# Fitting a minibinder to a DinB superfamily protein

The surface this binder covers is mostly helical, with a short stretch of strand and loop alongside. It belongs to a DinB superfamily protein from Marininema, possibly a single domain of it, and a 75-residue minibinder meets it mainly through two helices. All structures and effects here come from computation, not experiment.

Target sequence: MSQSFLIQHLLFTRDITIATLASTSEEIADVIPKTSTNNIRWHLGHILVTQDQLLFGKLQENSGIPEHYIALFGRDTSPSNWKETGGVPSLKELHTLLDSQKDRITNAFNDQLEKPLPKPFTVKSYTIETFGHMVAFATWHEGYHHGFINGLKRAVNEKNLWPAKA

Starting binder: MTILEWMLETHVSFTKEFFDDLEDENEKKNIRDAFLAELEMVYGFVEDEDDRELIRYYIRIVKNDPNPFERLLNQ

The predicted pose of the binder on its target:
């Protein structure tokens, strides 16, 4: 069975997320540059939570993340409140869940992409009516956050200066 | 159609939906900058030279065209 471009696109985008996570230290993940309100750990967690909620939690009542992650990484959250909230995952924990979502999504959606959503919604002039449309929207959202992660990595590199020349 | 071409066309299409409704030039700039940073990250990830050349073209349009997402969808 050939895999849909929708699924291939999602997997390609997640591979970039995982590669970026793997090249990030725990210390760097928590840096908030002066020009930002979030850090790399937040964006990685936000990708995880948003994908889960769009594709599983809200759509199918089948969330696969710790419920408290919604309070850490959901819409309108920020790292500034993490000390009070507690339970912030390590990059290793985030990696495990981000990687496992690849199989969860493939298994759940590969044969369901044309299935109508129970509750269609509209973003601007674009109507999201099928499970496939939701996959495409979720994948675009992940890519959008890659832009912020890239900006944060560059800001951290400028702040720390590269190590002494080899 | 390659997976990179699919990604680029899809992400331009979705981004345009948010960009076209904005009236604030600062918000438009933020969307443009975020998309440019996304393209630069993908450029660093891919190794195929034809893919890299296509991403460079997208980067050039996003940097320089006053209406880049319209331009990219209508090519």
């Amino acid at each position: 069975m050939s895999q849909s471009f929708l699924i291939q696109h999602l997997l390609f985008t997640r591979d970039i997320t995982i590669a970026t996570l793997a090249s990030t230290s725990e210390e760097i993940a928590d840096v908030i540059p002066k020009t930002s309100t979030n850090n790399i750990r937040w964006h990685l967690g936000h990708i995880l939570v948003t994908q889960d909620q769009l594709l599983f939690g809200k759509l199918q009542e089948n969330s696969g993340i710790p419920e408290h992650y919604i309070a850490l990484f959901g819409r309108d959250t920020s790292p500034s409140n993490w000390k009070e909230t507690g339970g912030v995952p390590s990059l290793k924990e985030l990696h495990t869940l981000l990687d496992s979502q690849k199989d969860r999504i493939t298994n759940a959606f590969n044969d369901q992409l044309e299935k109508p959503l129970p509750k269609p919604f509209t973003v601007k002039s674009y109507t999201i009516e099928t499970f496939g449309h939701m996959v495409a929207f979720a994948t675009w959202h992940e890519g959008y956050h890659h832009g912020f992660i890239n900006g944060l990595k560059r800001a951290v590199n400028e702040k720390n200066l590269w190590p002494a020349k080899a | 159609m390659t997976i990179l071409e699919w990604m680029l066309e899809t992400h331009v299409s979705f981004t345009k939906e948010f960009f076209d409704d904005l009236e604030d030039e600062n918000e438009k700039k933020n969307i443009r900058d975020a998309f440019l940073a996304e393209l630069e990250m993908v450029y660093g990830f891919v190794e195929d030279e034809d893919d890299r050349e296509l991403i460079r073209y997208y980067i050039r349009i996003v940097k320089n065209d006053p209406n880049p997402f319209e331009r990219l969808l209508n090519q």

Every replacement is in the binder. Each candidate is built from and compared with the reference, the best design so far.

## The binder's first helix

The first candidate combines p.Phe14His, p.Glu17Arg and p.Phe18Arg. Both phenylalanines lie against target Trp140 and its neighbours, while Glu17 hydrogen-bonds to target Ser125. The predicted verdict is greatly reduced binding. No reliable arrangement of the complex emerges, so new contacts cannot be assigned. Putting polar and charged groups on a largely hydrophobic patch is a plausible cause, though no single replacement can be blamed.

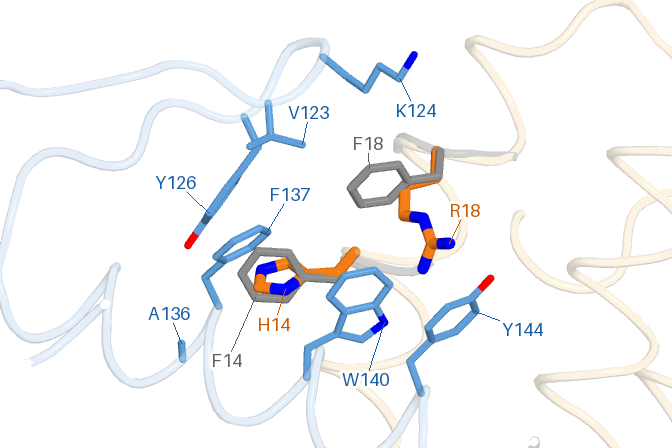
p.Phe14His and p.Phe18Arg, overlaid on the earlier pose near target Tyr126, Phe137 and Trp140, with old side chains gray, new ones orange and target residues blue. The close-ups each come from a single predicted structure, whose polar contacts are dashed; the description keeps to bonds found in a majority of the models.

Next, p.Trp6Val replaces a ring that rests on target Phe5, Leu6 and His9. The models mark this as probably a much worse binder. Valine keeps Phe5 and His9 but misses Leu6, and binder Met1 and Asp21 lose packing too. A short side chain apparently cannot span the same surface.

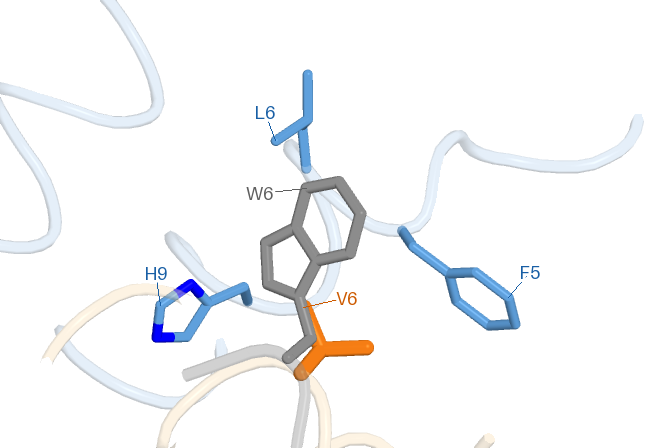
p.Trp6Val with target Phe5, Leu6 and His9.

One turn earlier, p.Ile3Thr alters a residue touching target Phe5, Gln8 and His9. What follows for predicted binding is severe impairment. Threonine hydrogen-bonds to Gln8, but target Phe5 loses contact with binder positions 1, 3 and 6. The new bond seems poor compensation for that hydrophobic cover.

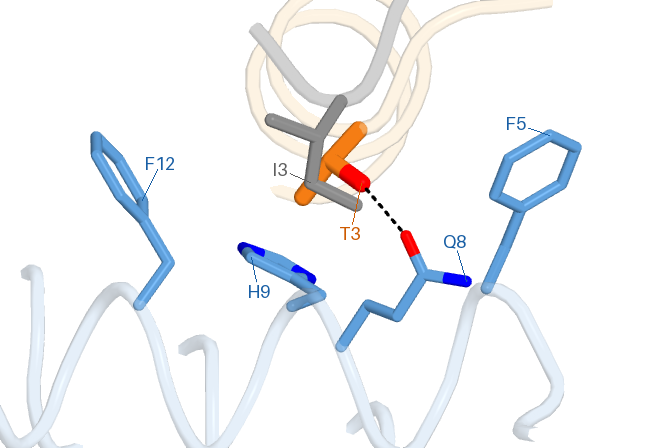
p.Ile3Thr with target Phe5, Gln8, His9 and Phe12.

## The second helix and the target's loop

At the end of the second helix, p.Val42Tyr, p.Phe45Ala and p.Val46Leu change residues that all touch target Phe12, with Phe45 also reaching Asp15, Ile16 and Ala19. This candidate's modelled affinity is far lower than the reference's. Tyr42 hydrogen-bonds to target His9, while Ala45 and Leu46 find no lasting contact. Together, the replacements give up their hold on Phe12, which likely explains the loss.

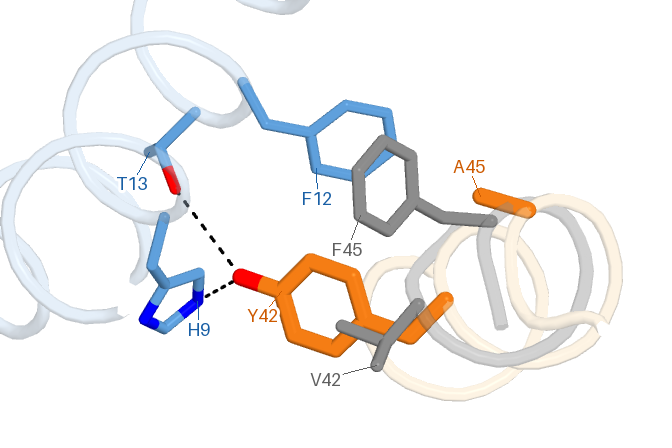
p.Phe45Ala and p.Val42Tyr near target His9, Phe12 and Thr13, with the old binder overlaid on the new pose.

Binder Ala37 sits against target Gly147, its backbone hydrogen-bonded to Asn150. Introduce p.Ala37Ser and you get no real shift in predicted binding. Serine adds hydrogen bonds to target Asn150 and the backbone of Gly147 and Gly151. These may only repay the cost of taking its hydroxyl out of water.

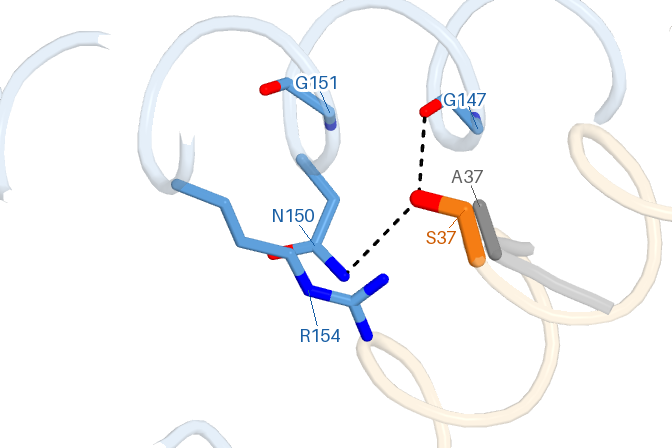
p.Ala37Ser with target Gly147, Asn150 and Gly151.

Back on the first helix, p.Glu17Ala removes a side chain that hydrogen-bonds to target Ser125 and touches Lys124 and Tyr126. The computed verdict is improved binding, and this becomes the reference. Alanine keeps the packing without the hydrogen bonds. Perhaps confining a flexible, charged glutamate costs more than its bonds return, and alanine also suits a helix well.

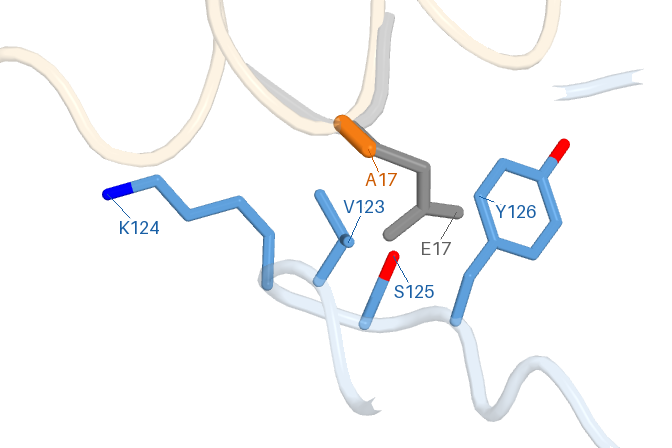
p.Glu17Ala with target Lys124, Ser125 and Tyr126.

Now come p.Ala34Thr, p.Met41Leu and p.Ile55Val. Ala34 touches target Tyr144 and Phe148, Met41 touches Ile16, His146, Ile149 and Asn150, and Ile55, in the third helix, has no stable target contact. The prediction is a better binder, so all three enter the reference. Thr34 additionally reaches target Gly147, Leu41 lets go of Ile149, and Val55 stays off the interface. A snugger fit is possible, but the credit cannot be divided.

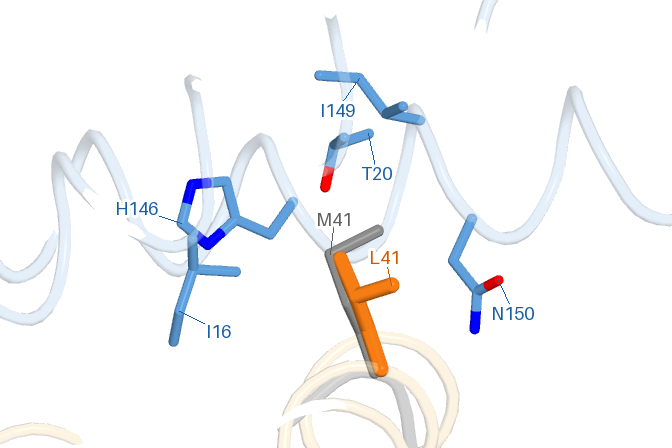
p.Met41Leu with target Ile16, His146, Ile149 and Asn150.

The binder is next changed by p.Ile3Asp, p.Ala37Phe and p.Leu41Met. In the reference, Ile3 covers the target from Phe5 to Phe12, Ala37 meets Gly147, and Leu41 meets Ile16, His146 and Asn150. Predicted binding is badly impaired. The binder docks differently, with Asp3 on target Leu6, Phe37 on Ile16 and Met41 on Phe12. Either charge on a hydrophobic patch or bulk against a glycine could be responsible.

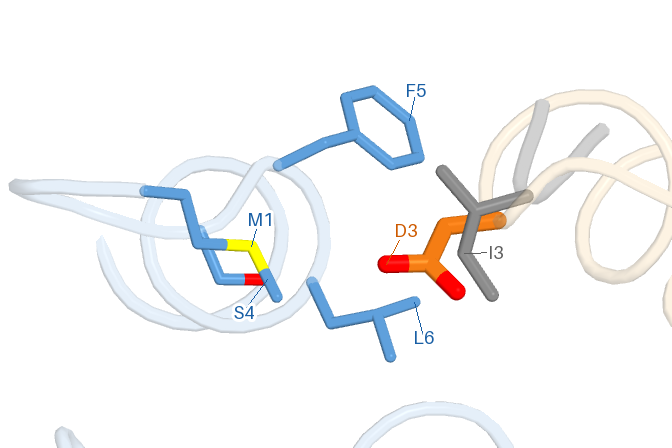
p.Ile3Asp near target Phe5 and Leu6, with the old binder overlaid on the new pose.

Another candidate carries p.Ala37Pro, p.Glu38Asn and p.Val46Leu, at residues that respectively meet target Gly147 and Asn150, touch Gly143, and graze Phe12. Its expected affinity is lower than the reference's. Pro37 adds packing on Asn150, Asn38 hydrogen-bonds to the Gly143 backbone, and Leu46 settles on Phe12. Those gains do not explain the decline, although binder His11 loses its bond to target His9, and proline may strain the helix.

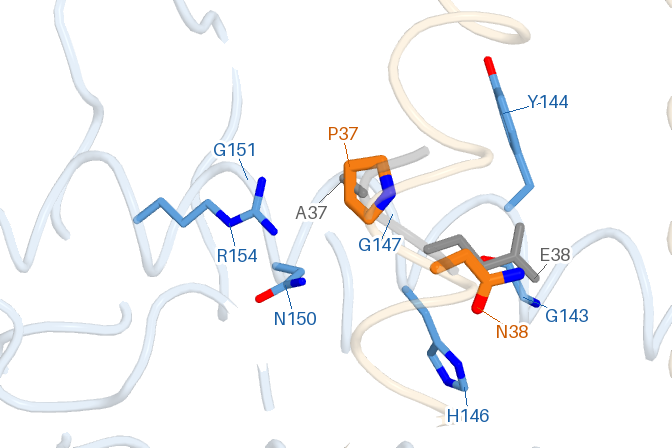
p.Ala37Pro and p.Glu38Asn with target Gly143, Gly147 and Asn150.

## Around the target's His9 and Trp140

Binder His11 hydrogen-bonds to target His9 and leans on Trp140. Introduce p.His11Arg and computed binding hardly moves. Arginine keeps a bond to His9 and adds one to target Thr13, but leaves Trp140. Binder Val42 and Val46 gain packing on target Phe12 as Ile3 loses it, so the exchanges seem to cancel.

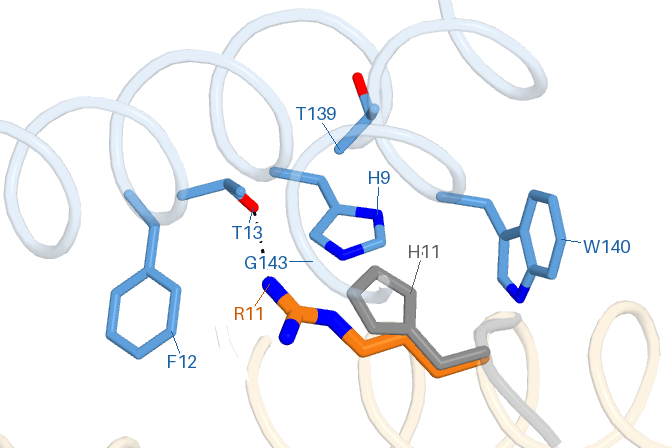
p.His11Arg with target His9, Thr13 and Trp140.

With p.Phe18Trp, a larger ring replaces one lying on target Val123, Lys124, Phe137 and Trp140. The verdict from the models is reduced binding. The binder takes a different pose, in which Trp18 touches Trp140 and Tyr144 and abandons the rest. Tryptophan is probably too big for the original niche.

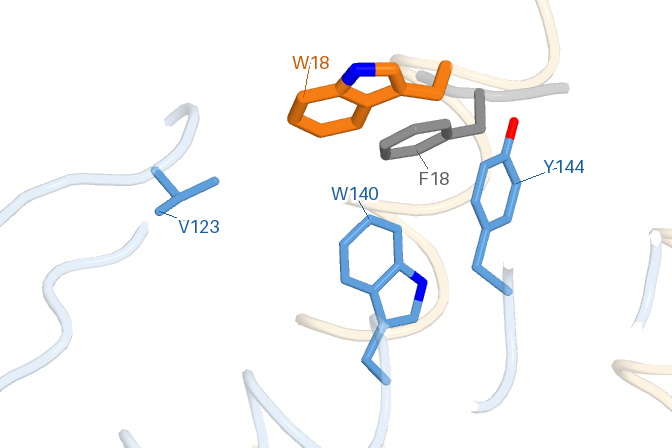
p.Phe18Trp near target Val123, Trp140 and Tyr144, with the old binder overlaid on the new pose.

A turn away, p.Phe14Ile replaces the ring contacting target Tyr126, Ala136, Phe137 and Trp140. This is predicted to be a much worse binder. Isoleucine retains only Phe137 and Trp140, and binder Ala17 also parts from Tyr126. Hydrophobicity alone appears insufficient without phenylalanine's reach and flat face.

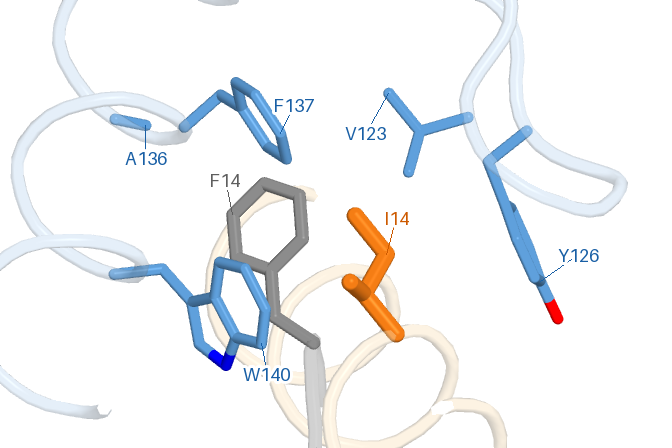
p.Phe14Ile with target Tyr126, Ala136, Phe137 and Trp140.

Then come p.Met1Asp, p.Leu41Val and p.Phe45Gln. Binder Met1 touches target Phe5, while Leu41 and Phe45 share target Ile16 and its surroundings. What follows in the prediction is heavy impairment. The binder relocates: Asp1 bonds to the backbone of the target's own Met1, Val41 meets Phe12, and Gln45 only brushes Phe5 and Phe12. The combined loss of hydrophobic surface likely loosens the original fit.

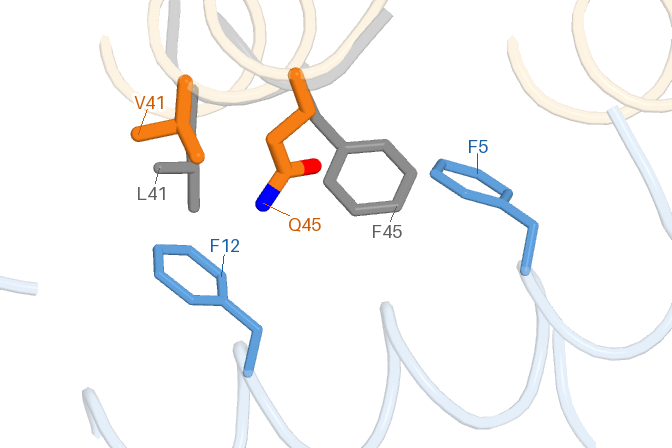
p.Phe45Gln and p.Leu41Val near target Phe5 and Phe12, with the old binder overlaid on the new pose.

The replacement p.His11Trp revisits the histidine bridging target His9 and Trp140. Modelled affinity is far below the reference's. Tryptophan packs against target His9, Thr139 and Trp140 and bonds to the Ala136 backbone instead of His9. The pose shifts, breaking the salt bridge from binder Glu40 to target Arg154. Unlike flexible arginine, this broad, rigid ring seems to need the whole binder to move.

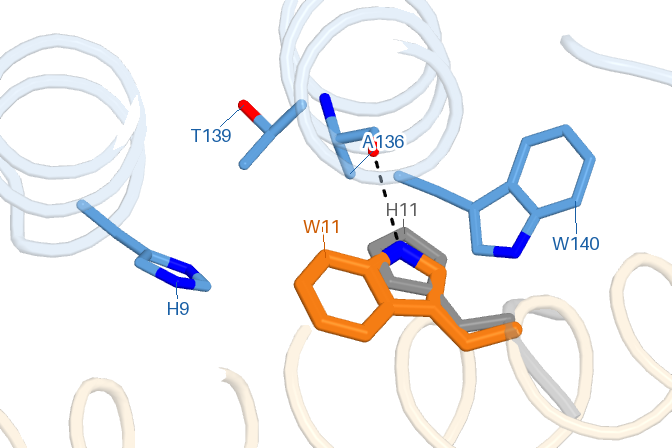
p.His11Trp near target His9, Ala136, Thr139 and Trp140, with the old binder overlaid on the new pose.

Binder Ile3 still rests on target Phe5, Gln8, His9 and Phe12. Introduce p.Ile3Phe and you get an improvement in predicted binding, which makes this the reference. Phenylalanine touches the same residues, while small gains and losses occur elsewhere. Its larger nonpolar face probably covers this aromatic patch more fully, consistent with threonine's poor showing.

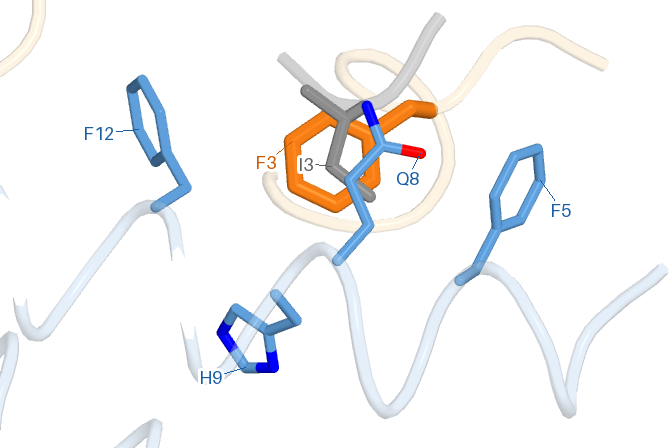
p.Ile3Phe with target Phe5, Gln8, His9 and Phe12.

## Along the target's helix at Gly147

This candidate joins p.His11Ile, p.Thr34Val and p.Val46Ala. His11 holds target His9 and Trp140, Thr34 lies on Tyr144, Gly147 and Phe148, and Val46 skims Phe12. The computed verdict is sharply reduced binding. In a different pose, Ile11 keeps only Trp140, Val34 moves to Gly143, His146 and Gly147, and Ala46 grazes target Met1. Losing the His9 hydrogen bond may contribute, but that effect is not isolated.

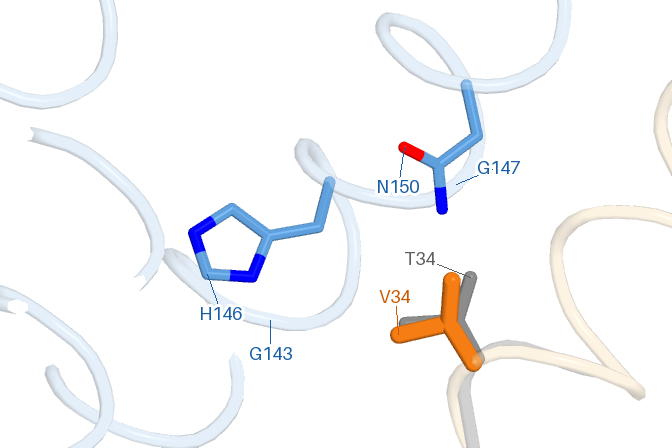
p.Thr34Val near target Gly143, His146 and Gly147, with the old binder overlaid on the new pose.

Next are p.Ile31Val, p.Glu38Asp and p.Leu41Arg. Ile31 touches target Tyr144, Glu38 touches Gly143, and Leu41 touches Ile16, His146 and Asn150. The models suggest a far worse binder. Val31 scarcely reaches Tyr144, Asp38 stays on Gly143, and Arg41 leaves His146 and hydrogen-bonds to target Thr20. Thinner packing and a bulky charge beside Ile16 are both possible causes.

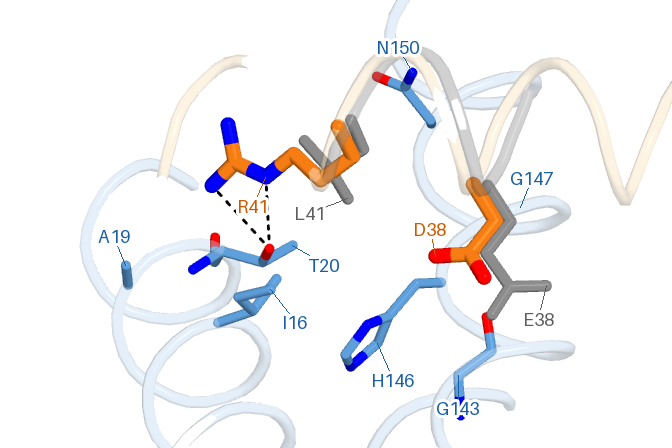
p.Leu41Arg and p.Glu38Asp with target Ile16, Thr20, Gly143 and His146.

The binder is changed by p.Leu41Asn alone, at that same leucine against target Ile16, His146 and Asn150. The predicted result is no net effect, and the reference stands. Asparagine keeps only the Asn150 contact. The contacts do not explain this tolerance, but it suggests that position 41 need not be hydrophobic.

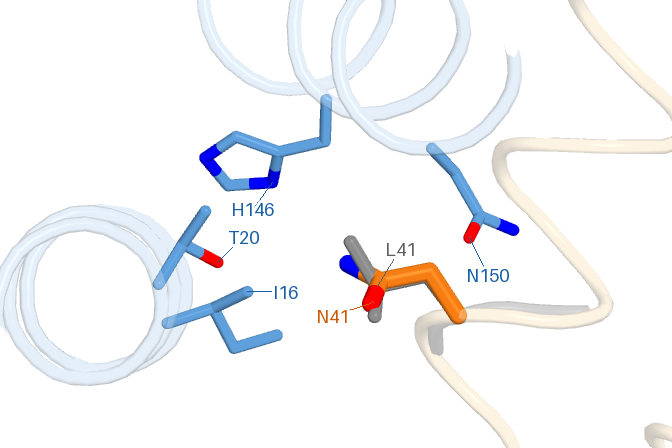
p.Leu41Asn with target Ile16, His146 and Asn150.

## The whole interface

The best design carries p.Ile3Phe, p.Glu17Ala, p.Ala34Thr, p.Met41Leu and p.Ile55Val. It is predicted to bind far better than the starting binder, and its interface is modelled with confidence.

Final binder: MTFLEWMLETHVSFTKAFFDDLEDENEKKNIRDTFLAELELVYGFVEDEDDRELVRYYIRIVKNDPNPFERLLNQ

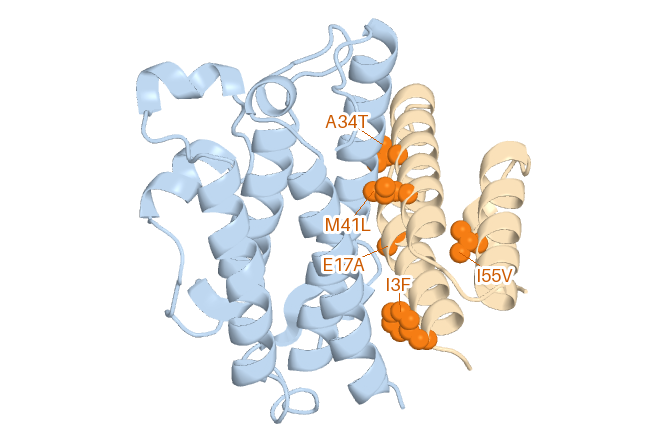
The final complex, with the target pale blue, the binder pale orange and side chains that differ from the start as orange spheres.

The predictions favor well-fitted aromatic side chains along the binder's first helix: Phe3 and Trp6 over the target's Phe5 and His9, and Phe14 and Phe18 against its Phe137 and Trp140. Smaller residues fare poorly at 3, 6 and 14, as does a larger one at 18. Binder position 11 suits histidine or arginine, which can hydrogen-bond to target His9, and position 17 prefers alanine to glutamate.

On the second helix, the models favor small alanine or serine at 37, facing target Gly147, and accept leucine or asparagine at 41. Evidence for Thr34, and for hydrophobic Val42 and Phe45 over target Phe12, comes only from combined replacements. The best model also keeps salt bridges from binder Asp21 to target Lys124 and from binder Glu40 to target Arg154, though neither is tested directly. On these predictions, avoid trading aromatic cover for polar or charged groups, adding bulk that displaces the binder, and assuming that an extra hydrogen bond will help.